Side-chain replacements in a minibinder against a Pseudonocardia lipoprotein

Target, a lipoprotein with a Yx(FWY)xxD motif: MFRSTPALAAATAIAAIALTACGGSGGGDGYGASAPVAAPETLAPPAGTVLTANSTAQLGTVVIDGLGWTLYRFDDDTAQPPASNCAGDCATTWPPVLAEPGTPLTVDGIDQAAIGTITRADGGVQLTIGGWPVYRYAADSAPGATDGNGKGEKWFAVTPEGGRAEAP

Starting binder, 69 residues: DPFYDMLNFYLQMIRRHPRLREYYFQQFLYKARKARTREERRIVRYFVRILRREFPRLYRKYRRYLRRQ

In silico complex, binder last:
Amino acid sequence: MFRSTPALAAATAIAAIALTACGGSGGGDGYGASAPVAAPETLAPPAGTVLTANSTAQLGTVVIDGLGWTLYRFDDDTAQPPASNCAGDCATTWPPVLAEPGTPLTVDGIDQAAIGTITRADGGVQLTIGGWPVYRYAADSAPGATDGNGKGEKWFAVTPEGGRAEAP
Amino acid sequence: DPFYDMLNFYLQMIRRHPRLREYYFQQFLYKARKARTREERRIVRYFVRILRREFPRLYRKYRRYLRRQ
């Protein structure tokens, strides 16, 4: 007398399995999706906001944007409450990192609960980390550069928690 | 060389960040297609060989952007 073959059923097969799908689907290469996605028809700079923790030899872990530019905090700002004191020519040298309307924020290596926003006097919505408004440095020489750190003794690369980056 | 350093930066991001790997792969491609000089194209070929070896599935997915290296 043969036993019935149950499992399958259960499985559900997830068809699963087909799916299976077995690792056929991704091989670990996923970027925001579990199923394979065709390459885009054209390459363009990505839209939306991406913040990544970036390890550096000189300053430990700092935050970069989606193009690899290091983010900075300004000591004349406040975190509680969050407020920017960098406008006009200051904001030309240190462009605020703005939230893009209608697009999600993606973080890697940063607690999403640490991310907030403020509304600037000009209506721009600026990101904060740990309550500190964040900026780029217009004169940074390359992605991953931290040339703005220590400028005027008030500008520092920002950590994932909102602190000043420090040599380890 | 700023062009080398930029492409190397994206290679390191591709290696280090599995959740954003394809995102940084696209960033690499966007920048690499702007190579203008013989030296810049040589640099692109160097990194493309690395990407093909280390990330063959992404390489195949994006091959039409890589074939002129």

The site includes target strand residues V50, T52, I64 and D108, and the loops around L43, G66 and P143. All structures and outcomes here are computed, and none has been confirmed by experiment. Each trial modifies the best design so far.

1. Binder Y23 rests on target P46, V50 and G66, hydrogen-bonding to the G66 backbone. Is there any binding benefit from Y23→K? None: it is a large predicted liability. The binder has no reliable placement, perhaps because a flexible, charged chain cannot stand in for a flat ring here.

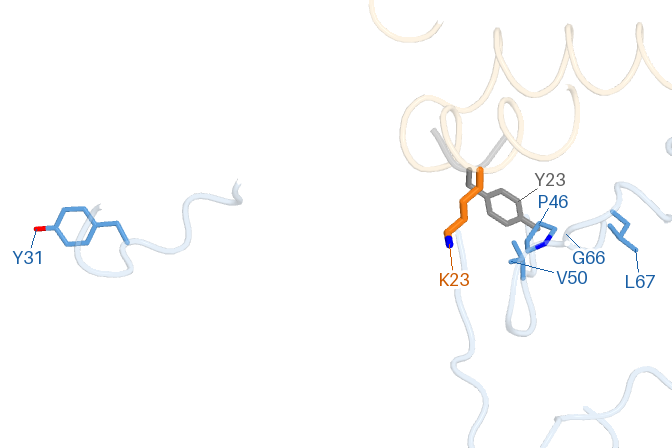
Y23→K near target P46, V50 and G66, with the old side chain gray, the new one orange and target residues blue. Only one of the repeated predictions is pictured each time, with dashes for its possible hydrogen bonds; a bond that most other predictions lack is treated as absent in the text.

2. Binder Q27 lies against target P46. Does Q27→V strengthen the binder's hold? Yes, predicted binding is far stronger, and the replacement is kept. V27 only grazes target G66 and L67, but the binder shifts and its Y10 settles against target L67. A small nonpolar side chain may allow better seating overall.

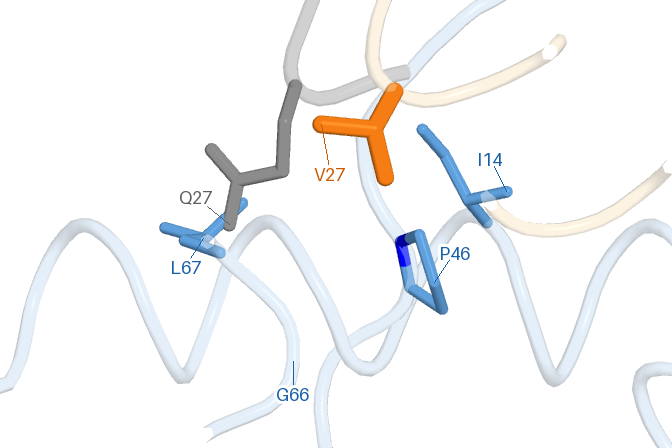
Q27→V near target P46, G66 and L67.

3. Binder L29 touches target L43. Is L29→V a gain or a loss for binding? Seemingly neither: it is a predicted wash, so L29 stays. Valine still reaches target L43, suggesting that a shorter nonpolar group suffices.

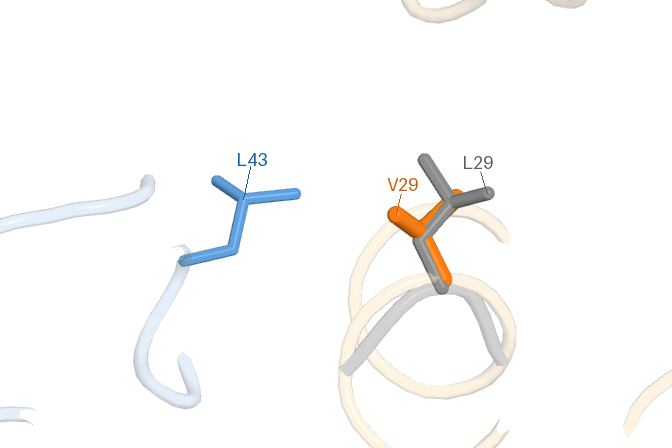
L29→V beside target L43, with the old binder overlaid on the new pose.

4. Binder Y10 hydrogen-bonds to the target L67 backbone and touches L67 and P143, while binder E22 has no steady partner. Does Y10→P/E22→W raise affinity? No, predicted affinity falls sharply, and the pair is dropped. No dependable bound arrangement emerges. Proline removes the tyrosine ring and may distort the first helix, though the two effects are not separated.

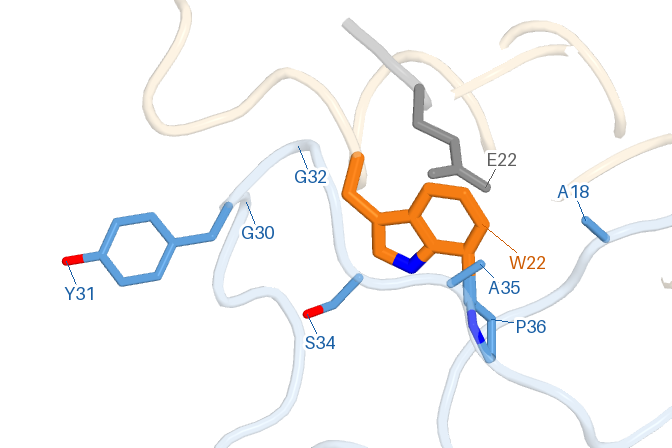
E22→W near target Y31, S34 and P36.

5. Binder Y65 hydrogen-bonds to the target backbone at P40 and E41 and leans on L43. Does Y65→R help, hurt or leave binding alone? It is predicted to be neutral, and Y65 stays. Arginine retains only the contact with target L43, so those hydrogen bonds seem dispensable.

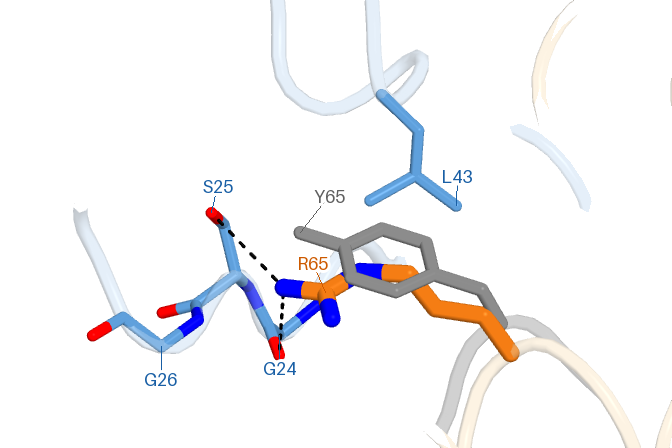
Y65→R near target S25 and L43, with the old binder overlaid on the new pose.

6. Binder Y24 touches and hydrogen-bonds to target T52, and binder R64 bonds to the target P40 backbone. Does binding benefit from Y24→E/R64→K? No, the pair is a severe predicted liability and is discarded. E24 merely brushes target G66, and K64 skims target A39 to E41. Trading a ring for a carboxylate is the more drastic change and the likelier cause.

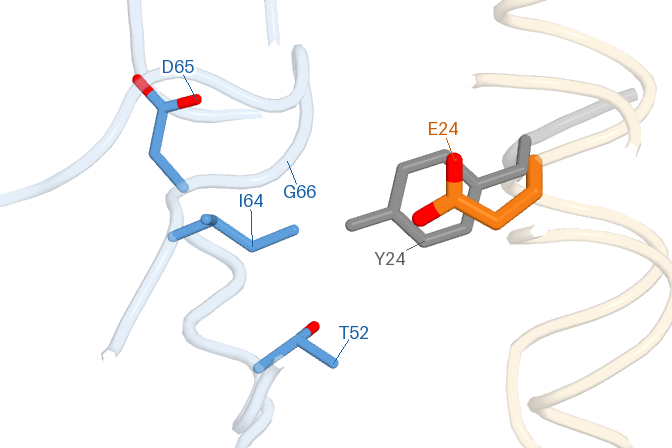
Y24→E near target T52, I64, D65 and G66.

7. Binder L20 sits against target T52 and D108, while binder R33 just reaches target L43. Does L20→N/R33→K tighten the hold? No, modelled binding is much weaker, and neither is kept. N20 only grazes target T52, T106 and D108, and K33 brushes target E41, although binder M13 gains target N54. Lost leucine packing is a plausible cause, but it is not isolated.

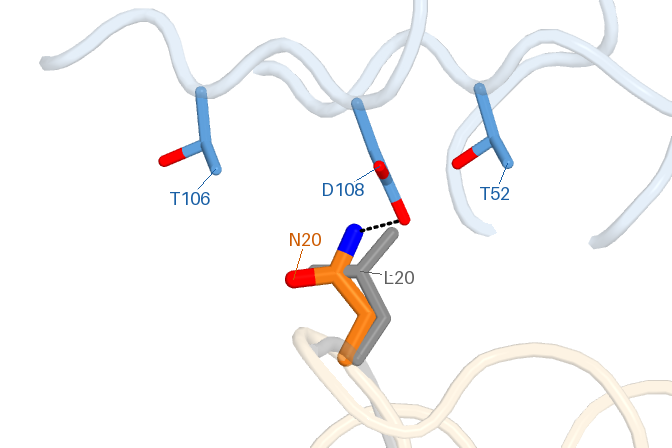
L20→N near target T52, T106 and D108, with the old binder overlaid on the new pose.

8. Binder E22 lacks a steady contact, and binder R64 bonds to the target P40 backbone. Is E22→Q/R64→E a gain or a loss? The prediction is about even, so the pair is set aside. Neither new residue steadily touches the target. The R64 bond appears expendable, which points to Y24→E as the trouble in trial 6.

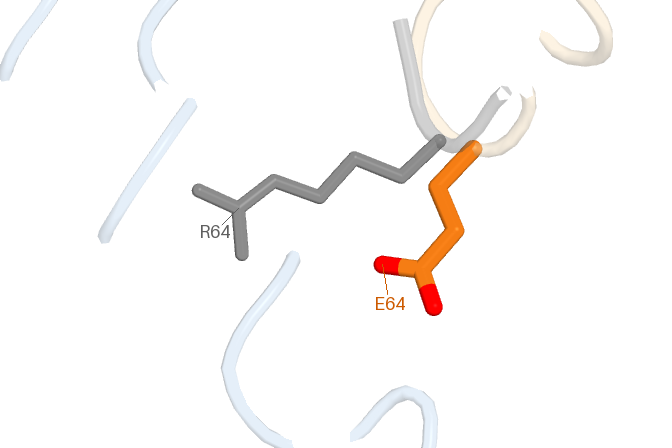
R64→E, with the old binder overlaid on the new pose and no target residue close enough to draw.

9. Binder Y65 bonds to the target backbone at P40 and E41 and touches L43, while binder E22 remains unpartnered. Does E22→R/Y65→F improve affinity? No, expected affinity is about unchanged, and neither is adopted. F65 lies against target E41 and L43, R22 finds no steady partner, and binder V27 gains target P46. The tyrosine hydroxyl again seems to matter little.

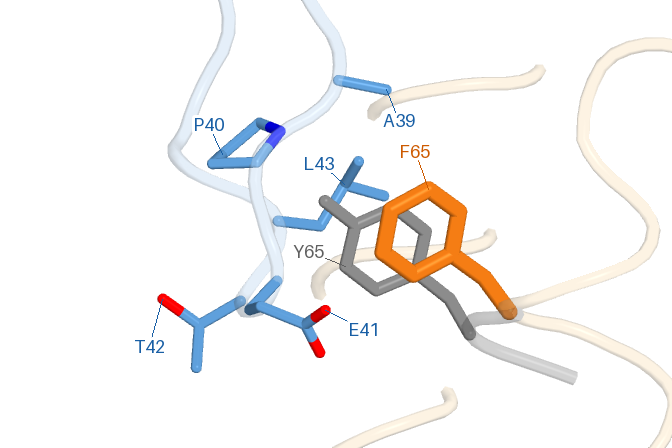
Y65→F near target P40, E41 and L43.

10. Binder Q26 lightly touches target P40 and L43. How does Q26→K rate: helpful, harmful or neutral? It is neutral in the prediction, and Q26 stays. Lysine just skims target L43 and P46, so this position is probably peripheral.

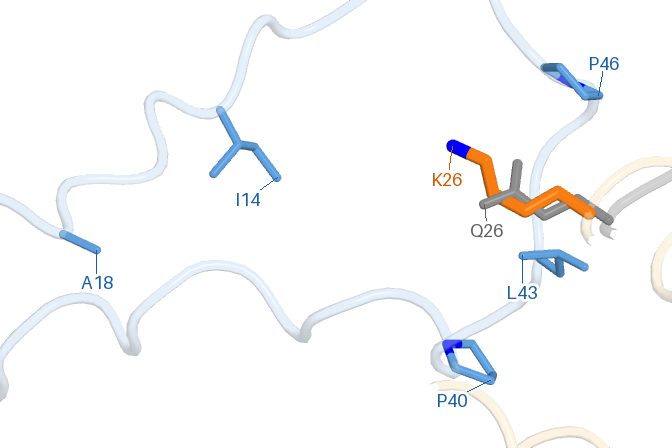
Q26→K near target P40, L43 and P46.

11. Binder F9 nestles against target I64, G68, P143 and G144, and binder R19 forms a salt bridge with target D108. Is there any benefit from F9→V/R19→N? None: predicted binding is far worse, and both are dropped. The binder sits differently, V9 makes only glancing contacts, and the salt bridge is gone. Lost bulk, lost charge pairing or both could be responsible.

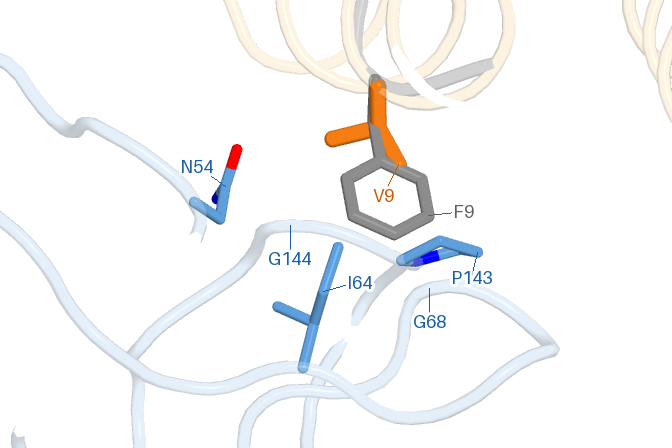
F9→V near target I64, G68, P143 and G144, with the old binder overlaid on the new pose.

12. Binder Y10 rests on target L67 and P143 and bonds to the L67 backbone, while binder R64 bonds to the target P40 backbone. Does Y10→R/R64→S strengthen binding? No, predicted binding weakens, and the pair is rejected. R10 keeps the hydrogen bond and target P143 but loses the packing against L67, and S64 has no steady contact. Binder F9 and L20 lose target I64 and T52, respectively. Given trial 8, the missing tyrosine ring is the likelier cause.

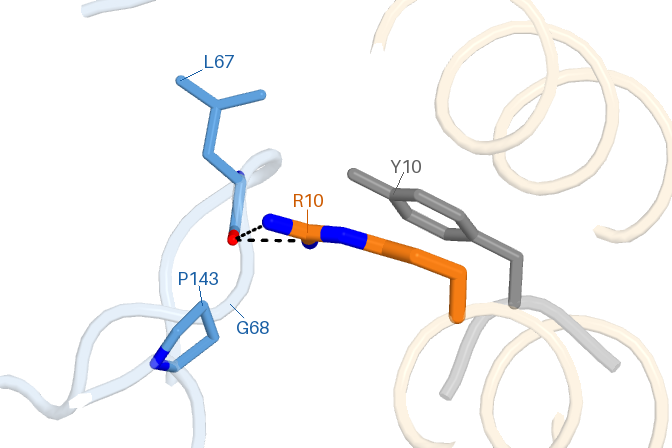
Y10→R near target L67, G68 and P143.

13. Binder Y23 touches target P46, V50 and G66 and bonds to the G66 backbone, while binder Y24 touches and bonds to target T52. Is Y23→H/Y24→F a gain or a loss? It is a predicted gain, and both join V27 in the best design so far. H23 retains target V50, G66 and the backbone bond, and F24 rests on target T52 without a hydrogen bond. Binder M13, L20 and V27 gain target N54, V50 and L67, respectively, while binder F9 loses target I64. The trimmer rings may seat better, but neither can be credited alone.

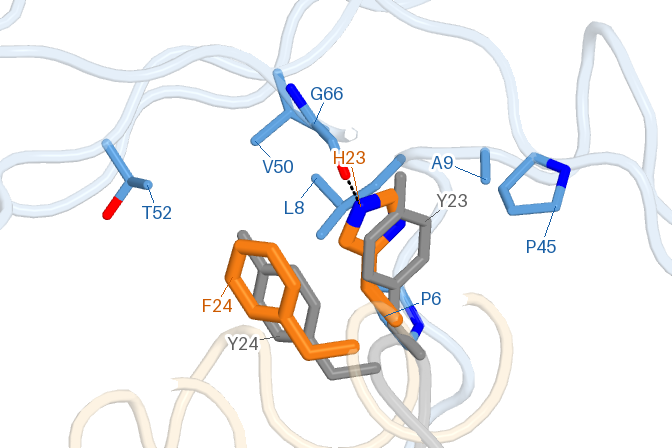
Y23→H/Y24→F near target V50, T52 and G66.

14. Binder Y10 still holds target L67 and P143, and binder K61 touches target A39. Does Y10→L/K61→W increase affinity? No, computed affinity drops steeply, and neither is kept. L10 has no steady contact, although W61 meets target V37 and binder M6 and Y65 gain target P143 and A39, respectively. Leucine offers neither a ring nor a side-chain hydrogen bond, which may explain the loss, though K61→W could contribute.

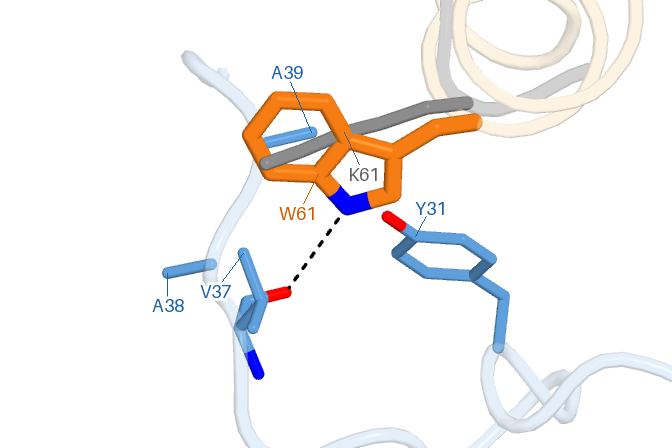
K61→W near target V37, A38 and A39, with the old binder overlaid on the new pose.

15. Binder F9 now lies against target G68, P143 and G144. Does F9→N help, hurt or make no difference? It badly hurts predicted binding, so F9 stays. N9 touches target P143 and hydrogen-bonds to its backbone but leaves both glycines, and contacts rearrange at binder M13, H17 and L20. A small amide apparently cannot replace a broad ring on this glycine and proline surface.

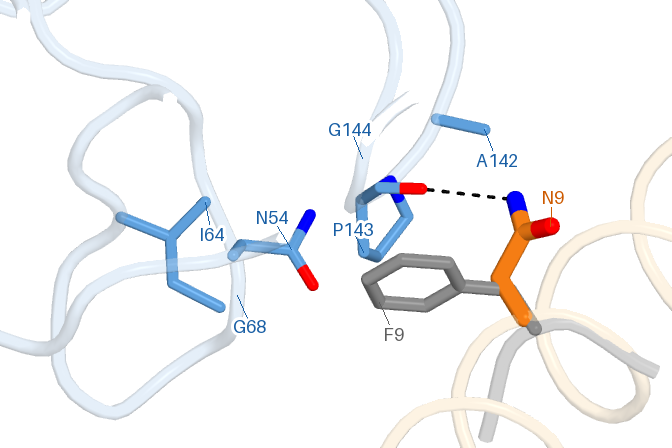
F9→N near target G68, P143 and G144.

16. Binder M13 touches target N54, and binder F24 touches target T52. Does binding benefit from M13→L/F24→W? Yes, there is a predicted benefit, and both are kept. L13 meets target I64, while W24 spans target T52, I64, G66, L67 and G68. Binder R16 gains hydrogen bonding to target S55, binder H17 touches target T52 and bonds to D108, and binder L20 loses target V50 and T52. The larger indole probably fills the space between strand and loop, though leucine may share the credit.

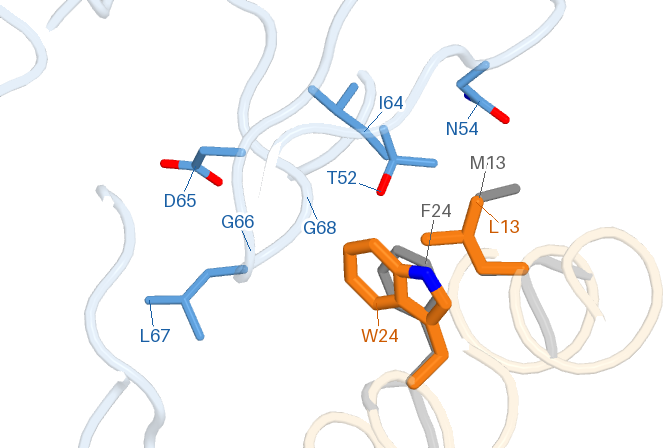
M13→L/F24→W near target T52, N54, I64 and L67, with the old binder overlaid on the new pose.

The best design overall carries M13→L/Y23→H/Y24→W/Q27→V and is predicted to bind far better than the start: DPFYDMLNFYLQLIRRHPRLREHWFQVFLYKARKARTREERRIVRYFVRILRREFPRLYRKYRRYLRRQ

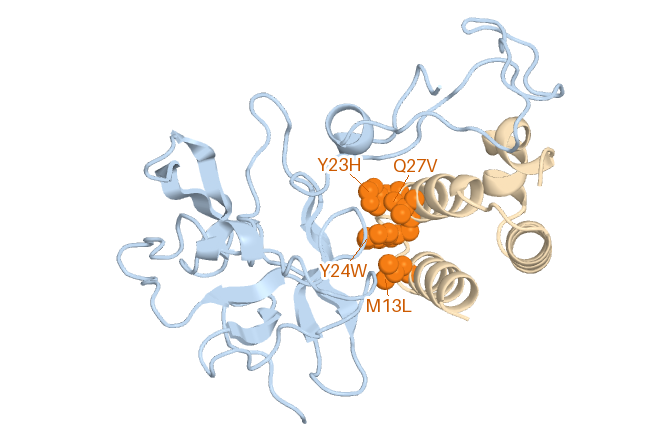
The final complex, with the target pale blue, the binder pale orange and side chains that differ from the start as orange spheres.

Against this target, the predictions favor rings along the G66 to G68 loop and its neighbors. On the binder, that means phenylalanine at 9, tyrosine at 10, a ring that can hydrogen-bond to backbone at 23, and a large aromatic at 24. They also favor a compact valine at 27 and, on evidence from paired replacements only, leucines at 13 and 20 and an arginine at 19 facing target D108. Support for Y10, H23 and W24 likewise comes from pairs.

Binder positions 22, 26, 29, 64 and 65 each tolerate some change without predicted gain. The predictions argue against trading the rings at 9, 10, 23 or 24 for nonaromatic side chains, even ones that still make a hydrogen bond.